# Fitting an antibody to a DUF1922 domain

This site mixes charged side chains with hydrophobic patches and exposed backbone. A binder must cover the greasy surfaces while offering partners to the polar groups it takes away from water. The target is a DUF1922 domain-containing protein from a Candidatus Bathyarchaeota archaeon, and the binder is an antibody Fv.

Target sequence: MGFLILVCGKCGRPSLAREENRSRRCPYCGSLVKITRLNVVASAEDAETARELLKNIKLRRGRIRETRDPSEYY

Starting design: VH: EVQLVESGGGLVKPGGSLRLSCAASGYTSGPYEYHWVRQAPGKGLEWIGYINDNGLIIHYNEKFKTRFTISVDKAKNSAYLQMNSLRAEDTAVYYCTRTEGKLLSLPYWGQGTLVTVSS VL: DIQMTQSPSSLSASVGDRVTITCRASEDVEKRLAWYQQKPGKVPKLLIYDASTLQTGVPSRFSGTGSGTDYTLTISSLQPEDVATYFCQQYLSLSDTFGQGTKLEIK

Computed backbone of the complex, before any changes:
């Protein structure tokens, strides 16, 4: 019953997803987001912790997105 | 140069528990991930799960999720694998592995620690 | 989970031969694929990452290619010290997956 914080590769905004999902629609721009190592920025075992992590990431206005540059994959 | 040393392996009876440790040396700045991989005698590599350096991301092979827990201690530059409800099929060499920077492949491997589950 | 199937399961070749080993993924892994070498009694060693990038210190006779679901490791001129089991690994998904391995022997 795990939870993930994903960063949308299109708009850069973070959102919550369930760990068992393989993809989901970004709630901000509607883009399909595959759940990969490249777009997960946090995980939690319970929803309360996940919401707290998401809140902190949103407060920083941090844009965490999948990189397409090989140096950023490293 | 990063080096990883596993410890905590040994002989345990079915149903028992063991905690494996992975001590890293040769600091690099983050980010990085610790991975646990096992290899049963004469068999291939089986991925168990990973944790990133700050502990914010943990993901398990579904096969192990209910019995195994991965953790990290930043202060000790160490990662851990807690194994519960051990079975004979868990007999293997357990490797600690680690990424480097933003690279997701595994350049660093420890020597492995043997876990034997036998009556 | 993404399944990784290697072929052949084993092969025997002569020193100097060109050797190819393939890895097929059950879905597109977007070149997030590495090759590892495990010599008898040793720990695995990273050879190639991101499908085609040679790890530092690895001999240039090793090369990788591929995209989508099909990937190949090539040894251009087999040497005696290349006796090992070779594993591919995908790291696109959250769950890494290794291939079952290819055992390479010298005739």

Every structure and binding outcome here is a computed prediction, and nothing has been measured. Binder residues are marked HC (heavy chain) or LC (light chain) and numbered sequentially along each chain. Each round makes replacements in the incumbent, the best design so far.

## Around the target's R37 and L38

Round 1. Which is predicted to bind more strongly, the incumbent or a variant with HC H35->W, HC L104->Q, LC L92->Q and LC S93->E?

Result: The incumbent. The variant finds no reliable pose. In the incumbent, HC L104 rests against target R37 and L38, and LC L92 against target T36. Polar glutamines may suit these spots poorly, but the four replacements cannot be separated.

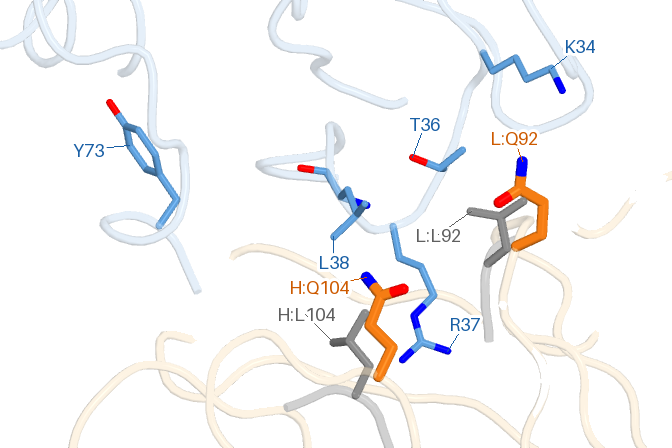
HC L104->Q and LC L92->Q near target T36, R37 and L38, with old side chains gray, new ones orange and target residues blue. Here and below, any dashes link polar atoms that lie close in one sampled model; the text follows the consensus of the predictions, so the two can differ.

Round 2. In which direction do HC L56->W, LC E30->L, LC R32->F and LC Y49->L push predicted binding?

Result: Downward, with no dependable pose. Leucine cannot reproduce the salt bridge from LC E30 to target K34. Tryptophan may also crowd HC position 56, whose backbone pairs with target S43.

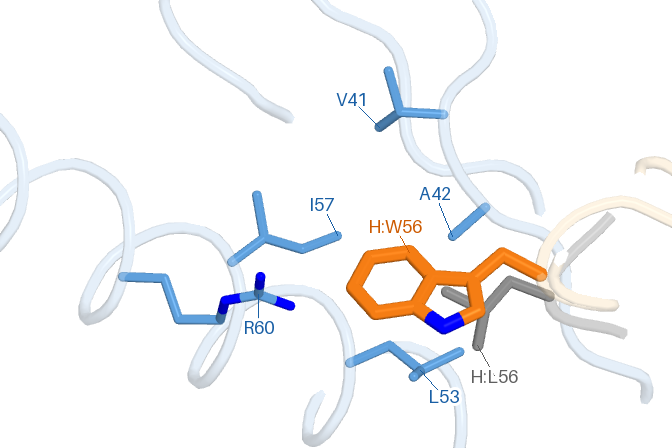
HC L56->W beside target V41, A42, L53, I57 and R60.

Round 3. The HC E100->Y variant and the incumbent are predicted to bind about equally: true or false?

Result: True. Neither side chain keeps a steady hold on the target, which probably explains the indifference. The incumbent stays.

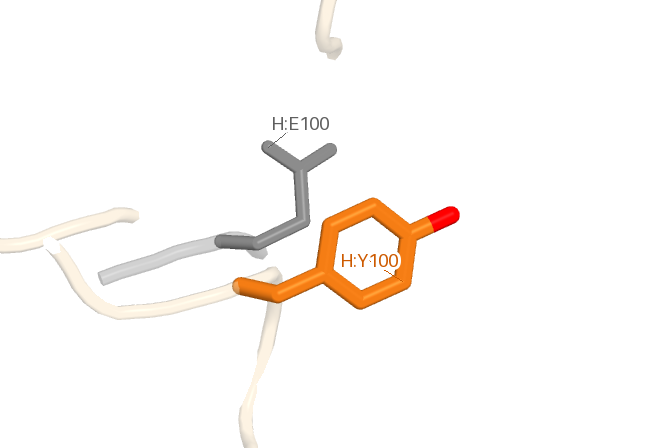
HC E100->Y, with no target residue near enough to draw.

Round 4. Would a variant with HC E33->R, HC Y50->I, HC T99->L and HC E100->D be expected to bind better or worse?

Result: Worse, and its placement is uncertain. In the incumbent, HC E33 forms a salt bridge with target R37, while HC Y50 leans on that arginine. Swapping the acid for another positive charge is the likeliest problem, though it is not tested alone.

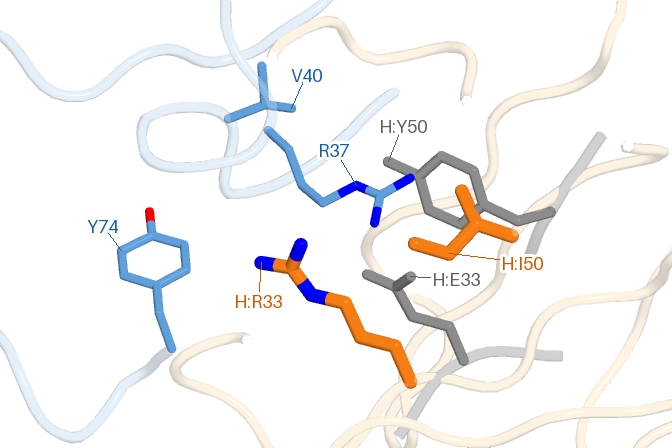
HC E33->R and HC Y50->I near target R37, V40 and Y74.

## The target strand and its flanks

Round 5. Is predicted binding diminished by HC I57->L, HC I58->T, HC K102->R and HC L104->F?

Result: No, it is enhanced, and all four enter the incumbent. HC L57 still covers target V40, V41 and A42, HC T58 keeps the backbone hydrogen bond to target S43, and HC F104 still meets target R37 and L38. Where HC K102 grazes target S71, the arginine reaches target D69. That new salt bridge may contribute, but credit belongs to the group.

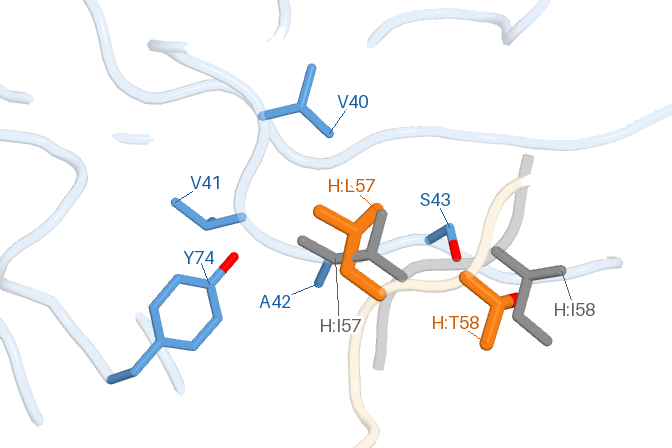
HC I57->L and HC I58->T along target V40, V41, A42 and S43.

Round 6. Would HC Y50->N, HC N54->S, HC F104->I and LC L94->F help or hurt the modelled interaction?

Result: Hurt, badly, leaving no credible pose. LC L94 nestles among target L4, I35, R37 and V40, where a rigid ring may not fit. The variant also removes both aromatic rings lying against target R37.

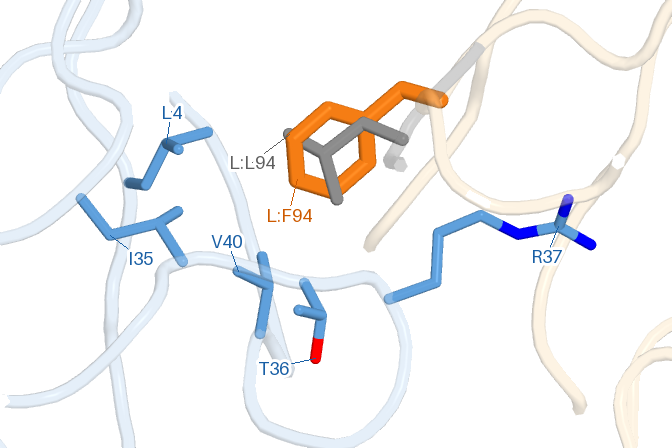
LC L94->F among target L4, I35, T36, R37 and V40.

Round 7. Rank LC E27->D, LC D28->S and LC S93->G together against the incumbent: which has the stronger predicted binding?

Result: The incumbent. LC E27 forms a salt bridge with target R22, but aspartate, one carbon shorter, only brushes it. Lost reach is a plausible cause. The other two positions have little contact before or after, although losses elsewhere include LC L94 against target L4.

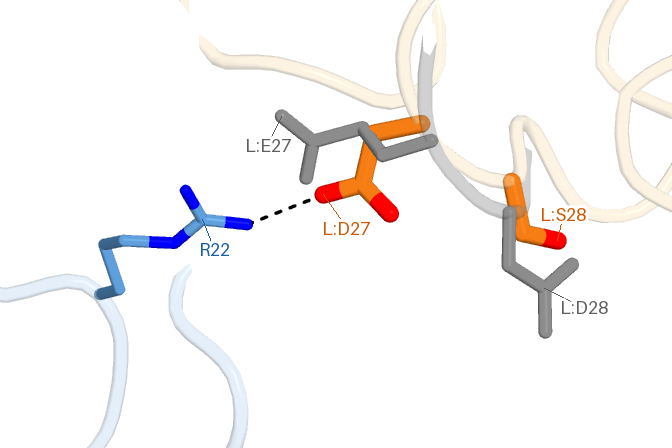
LC E27->D and LC D28->S near target R22.

Round 8. Which way does HC L56->E move predicted binding?

Result: Sharply upward, and this variant becomes the incumbent. The backbone hydrogen bond with target S43 survives. Leucine rests on target A42, whereas glutamate lies against target L53 and forms a salt bridge with target R60. It seems to suit this helix face twice over, with carbons for the leucine and a charged tip for the arginine.

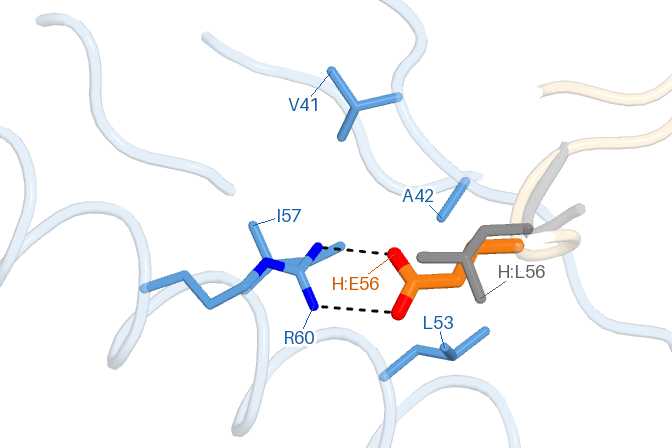
HC L56->E beside target V41, A42, L53, I57 and R60.

Round 9. A variant with HC N52->Y, HC N54->Q and HC E56->V matches the incumbent in predicted binding: true or false?

Result: False; it is far worse. HC Y52 gains a hydrogen bond to target D69 and contact with P70, while HC Q54 merely skims target S71. HC V56 keeps the backbone bond but exchanges target L53 and R60 for Y74. The new contacts apparently cannot repay the lost salt bridge.

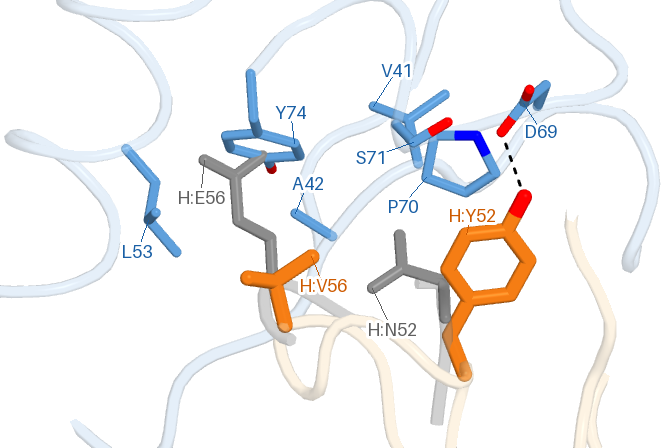
HC E56->V and HC N52->Y near target V41, L53, D69, P70 and Y74.

## The hydrophobic patches and their rim

Round 10. Is predicted binding better or worse with HC E33->Y, HC L57->F, HC F104->Y and LC L94->N?

Result: Much worse, with no trustworthy pose. The variant removes an acid paired with target R37, enlarges the side chain covering target V40 to A42, and makes LC position 94 polar. Any of these could be responsible.

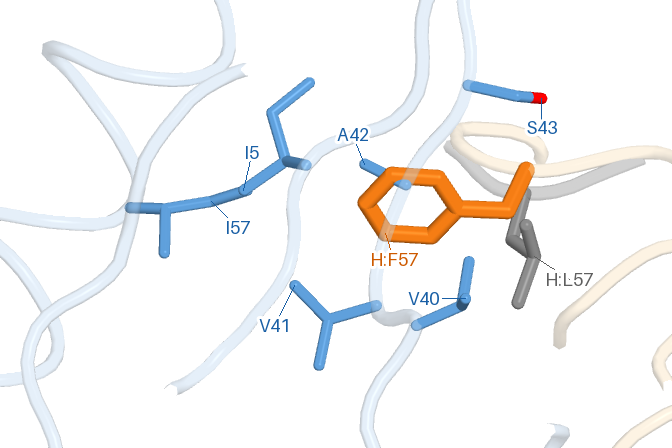
HC L57->F, overlaid on the earlier design's pose, near target V40, V41, A42 and S43.

Round 11. Do HC E56->Y, HC T58->S, LC E30->I and LC L94->D diminish predicted binding?

Result: Yes, severely, and no pose is convincing. The acids paired with target R60 and K34 both disappear. Aspartate at LC position 94 would also put a charge against hydrophobic target L4, I35 and V40, which is usually costly.

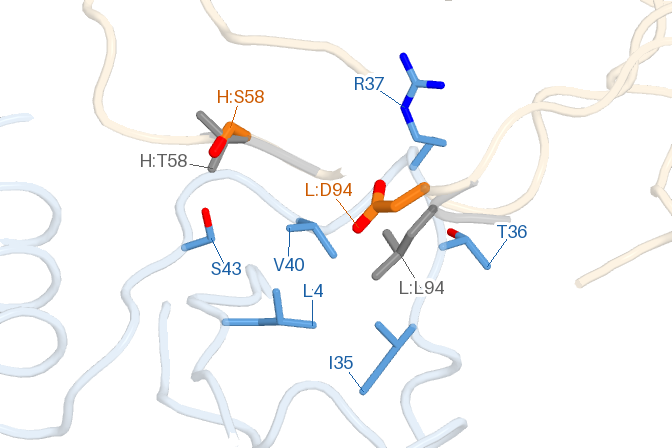
LC L94->D and HC T58->S, overlaid on the earlier design's pose, near target L4, I35, V40 and S43.

Round 12. Is HC H59->F expected to help or hurt?

Result: Neither, really. Histidine only grazes target E19 here, and phenylalanine lies more fully against it. A nonpolar ring probably gains little beside a carboxylate. The incumbent keeps histidine.

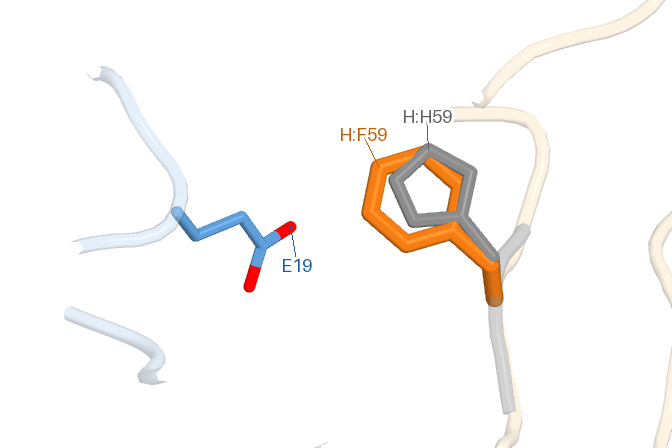
HC H59->F beside target E19.

Round 13. Which ranks higher in predicted binding, the HC F104->L variant or the incumbent?

Result: Neither; they look equivalent, so phenylalanine stays. Leucine keeps contact with target R37 but loses L38. This reversal suggests that the ring is not what drives the gain in round 5.

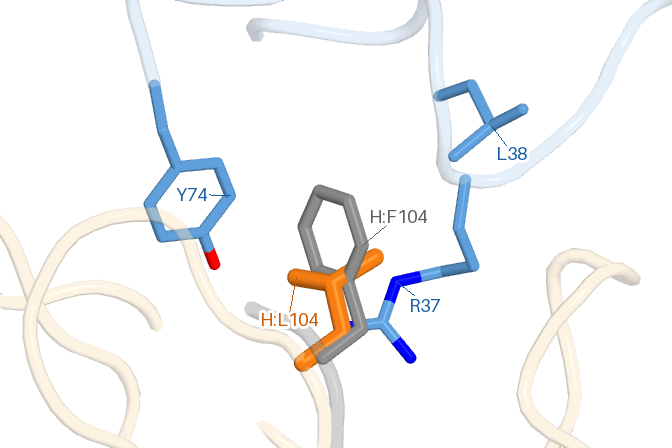
HC F104->L near target R37, L38 and Y74.

Round 14. In which direction does LC R32->K push predicted binding?

Result: Nowhere; it stays put, and arginine remains. Both residues lie against target L38, a contact that their similar carbon chains can presumably supply equally well.

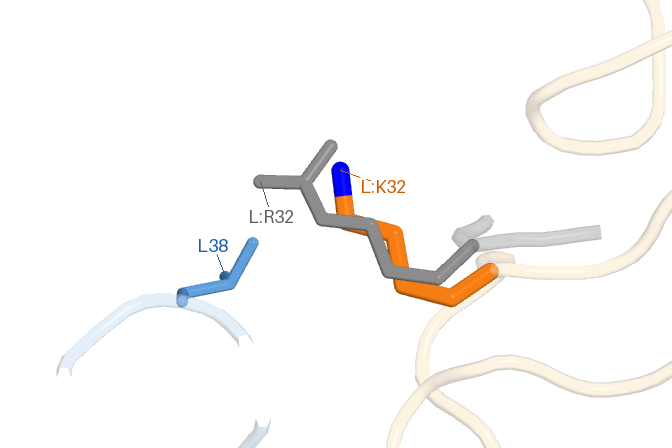
LC R32->K beside target L38.

## The side chains facing target R37

Round 15. HC P31->E, HC Y50->L and LC D96->Q leave predicted binding about unchanged: true or false?

Result: False; it improves, and all three join the incumbent. HC position 31 has no steady contact either way, HC L50 touches target R37 more lightly than tyrosine does, and LC Q96 gives up a salt bridge to that arginine. The contacts do not explain the gain.

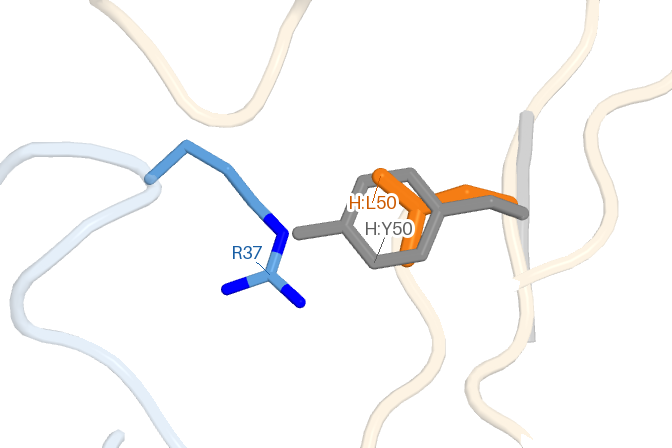
HC Y50->L beside target R37.

Round 16. Should HC E33->S, HC F104->W and LC L92->R make predicted binding better or worse?

Result: Far worse, without a reliable pose. Serine removes the remaining salt bridge to target R37. Arginine at LC position 92, whose backbone bonds to that same residue, brings positive charge to a basic region, and tryptophan adds bulk. Their separate effects are unknown.

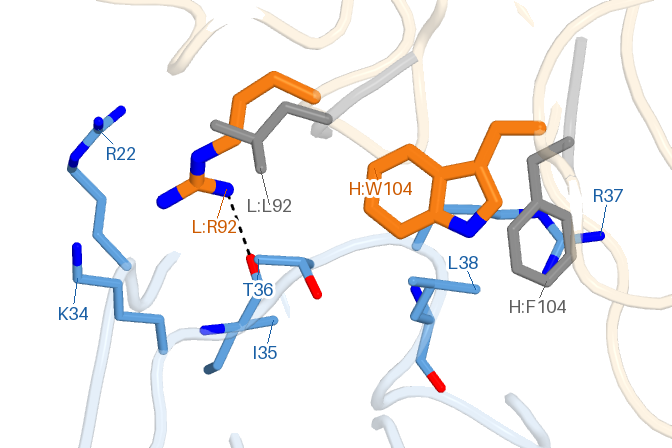
LC L92->R and HC F104->W near target K34, T36, R37 and L38.

## What the interface asks for

The best design combines the replacements from rounds 5, 8 and 15. It has a confidently modelled interface and is predicted to bind far better than the starting design.

Final design: VH: EVQLVESGGGLVKPGGSLRLSCAASGYTSGEYEYHWVRQAPGKGLEWIGLINDNGELTHYNEKFKTRFTISVDKAKNSAYLQMNSLRAEDTAVYYCTRTEGRLFSLPYWGQGTLVTVSS VL: DIQMTQSPSSLSASVGDRVTITCRASEDVEKRLAWYQQKPGKVPKLLIYDASTLQTGVPSRFSGTGSGTDYTLTISSLQPEDVATYFCQQYLSLSQTFGQGTKLEIK

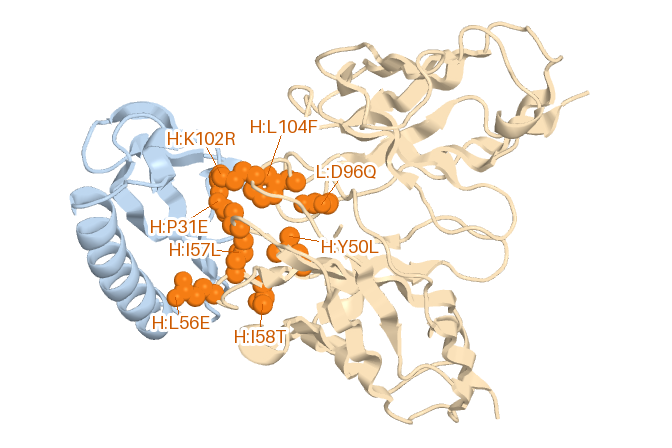
The whole final complex, with the target pale blue, the binder pale orange and side chains that differ from the start as orange spheres.

The predictions favor acids facing the target's basic residues. The clearest case is HC E56, which pairs with target R60 while lying against L53. HC E33, LC E27 and LC E30 pair with target R37, R22 and K34 respectively, though each is only replaced alongside other residues. A second acid for target R37, at LC position 96, appears dispensable.

They also favor moderate hydrophobic side chains: LC L94 against target L4 and V40, LC L92 against target T36, HC L57 over target V40 and A42, and phenylalanine or leucine at HC position 104 against target R37. Backbone hydrogen bonds link HC E56 and HC T58 to target S43, and LC L92 to target R37. On the flanks, HC H59 and HC K65 meet target E19, and HC R102 ends up hydrogen-bonded to the backbone of target L38.

The predictions argue against removing or shortening the four key acids, and against placing bulky or polar side chains at LC position 94. These warnings rest on grouped replacements, so they are less certain than the preference for glutamate at HC position 56.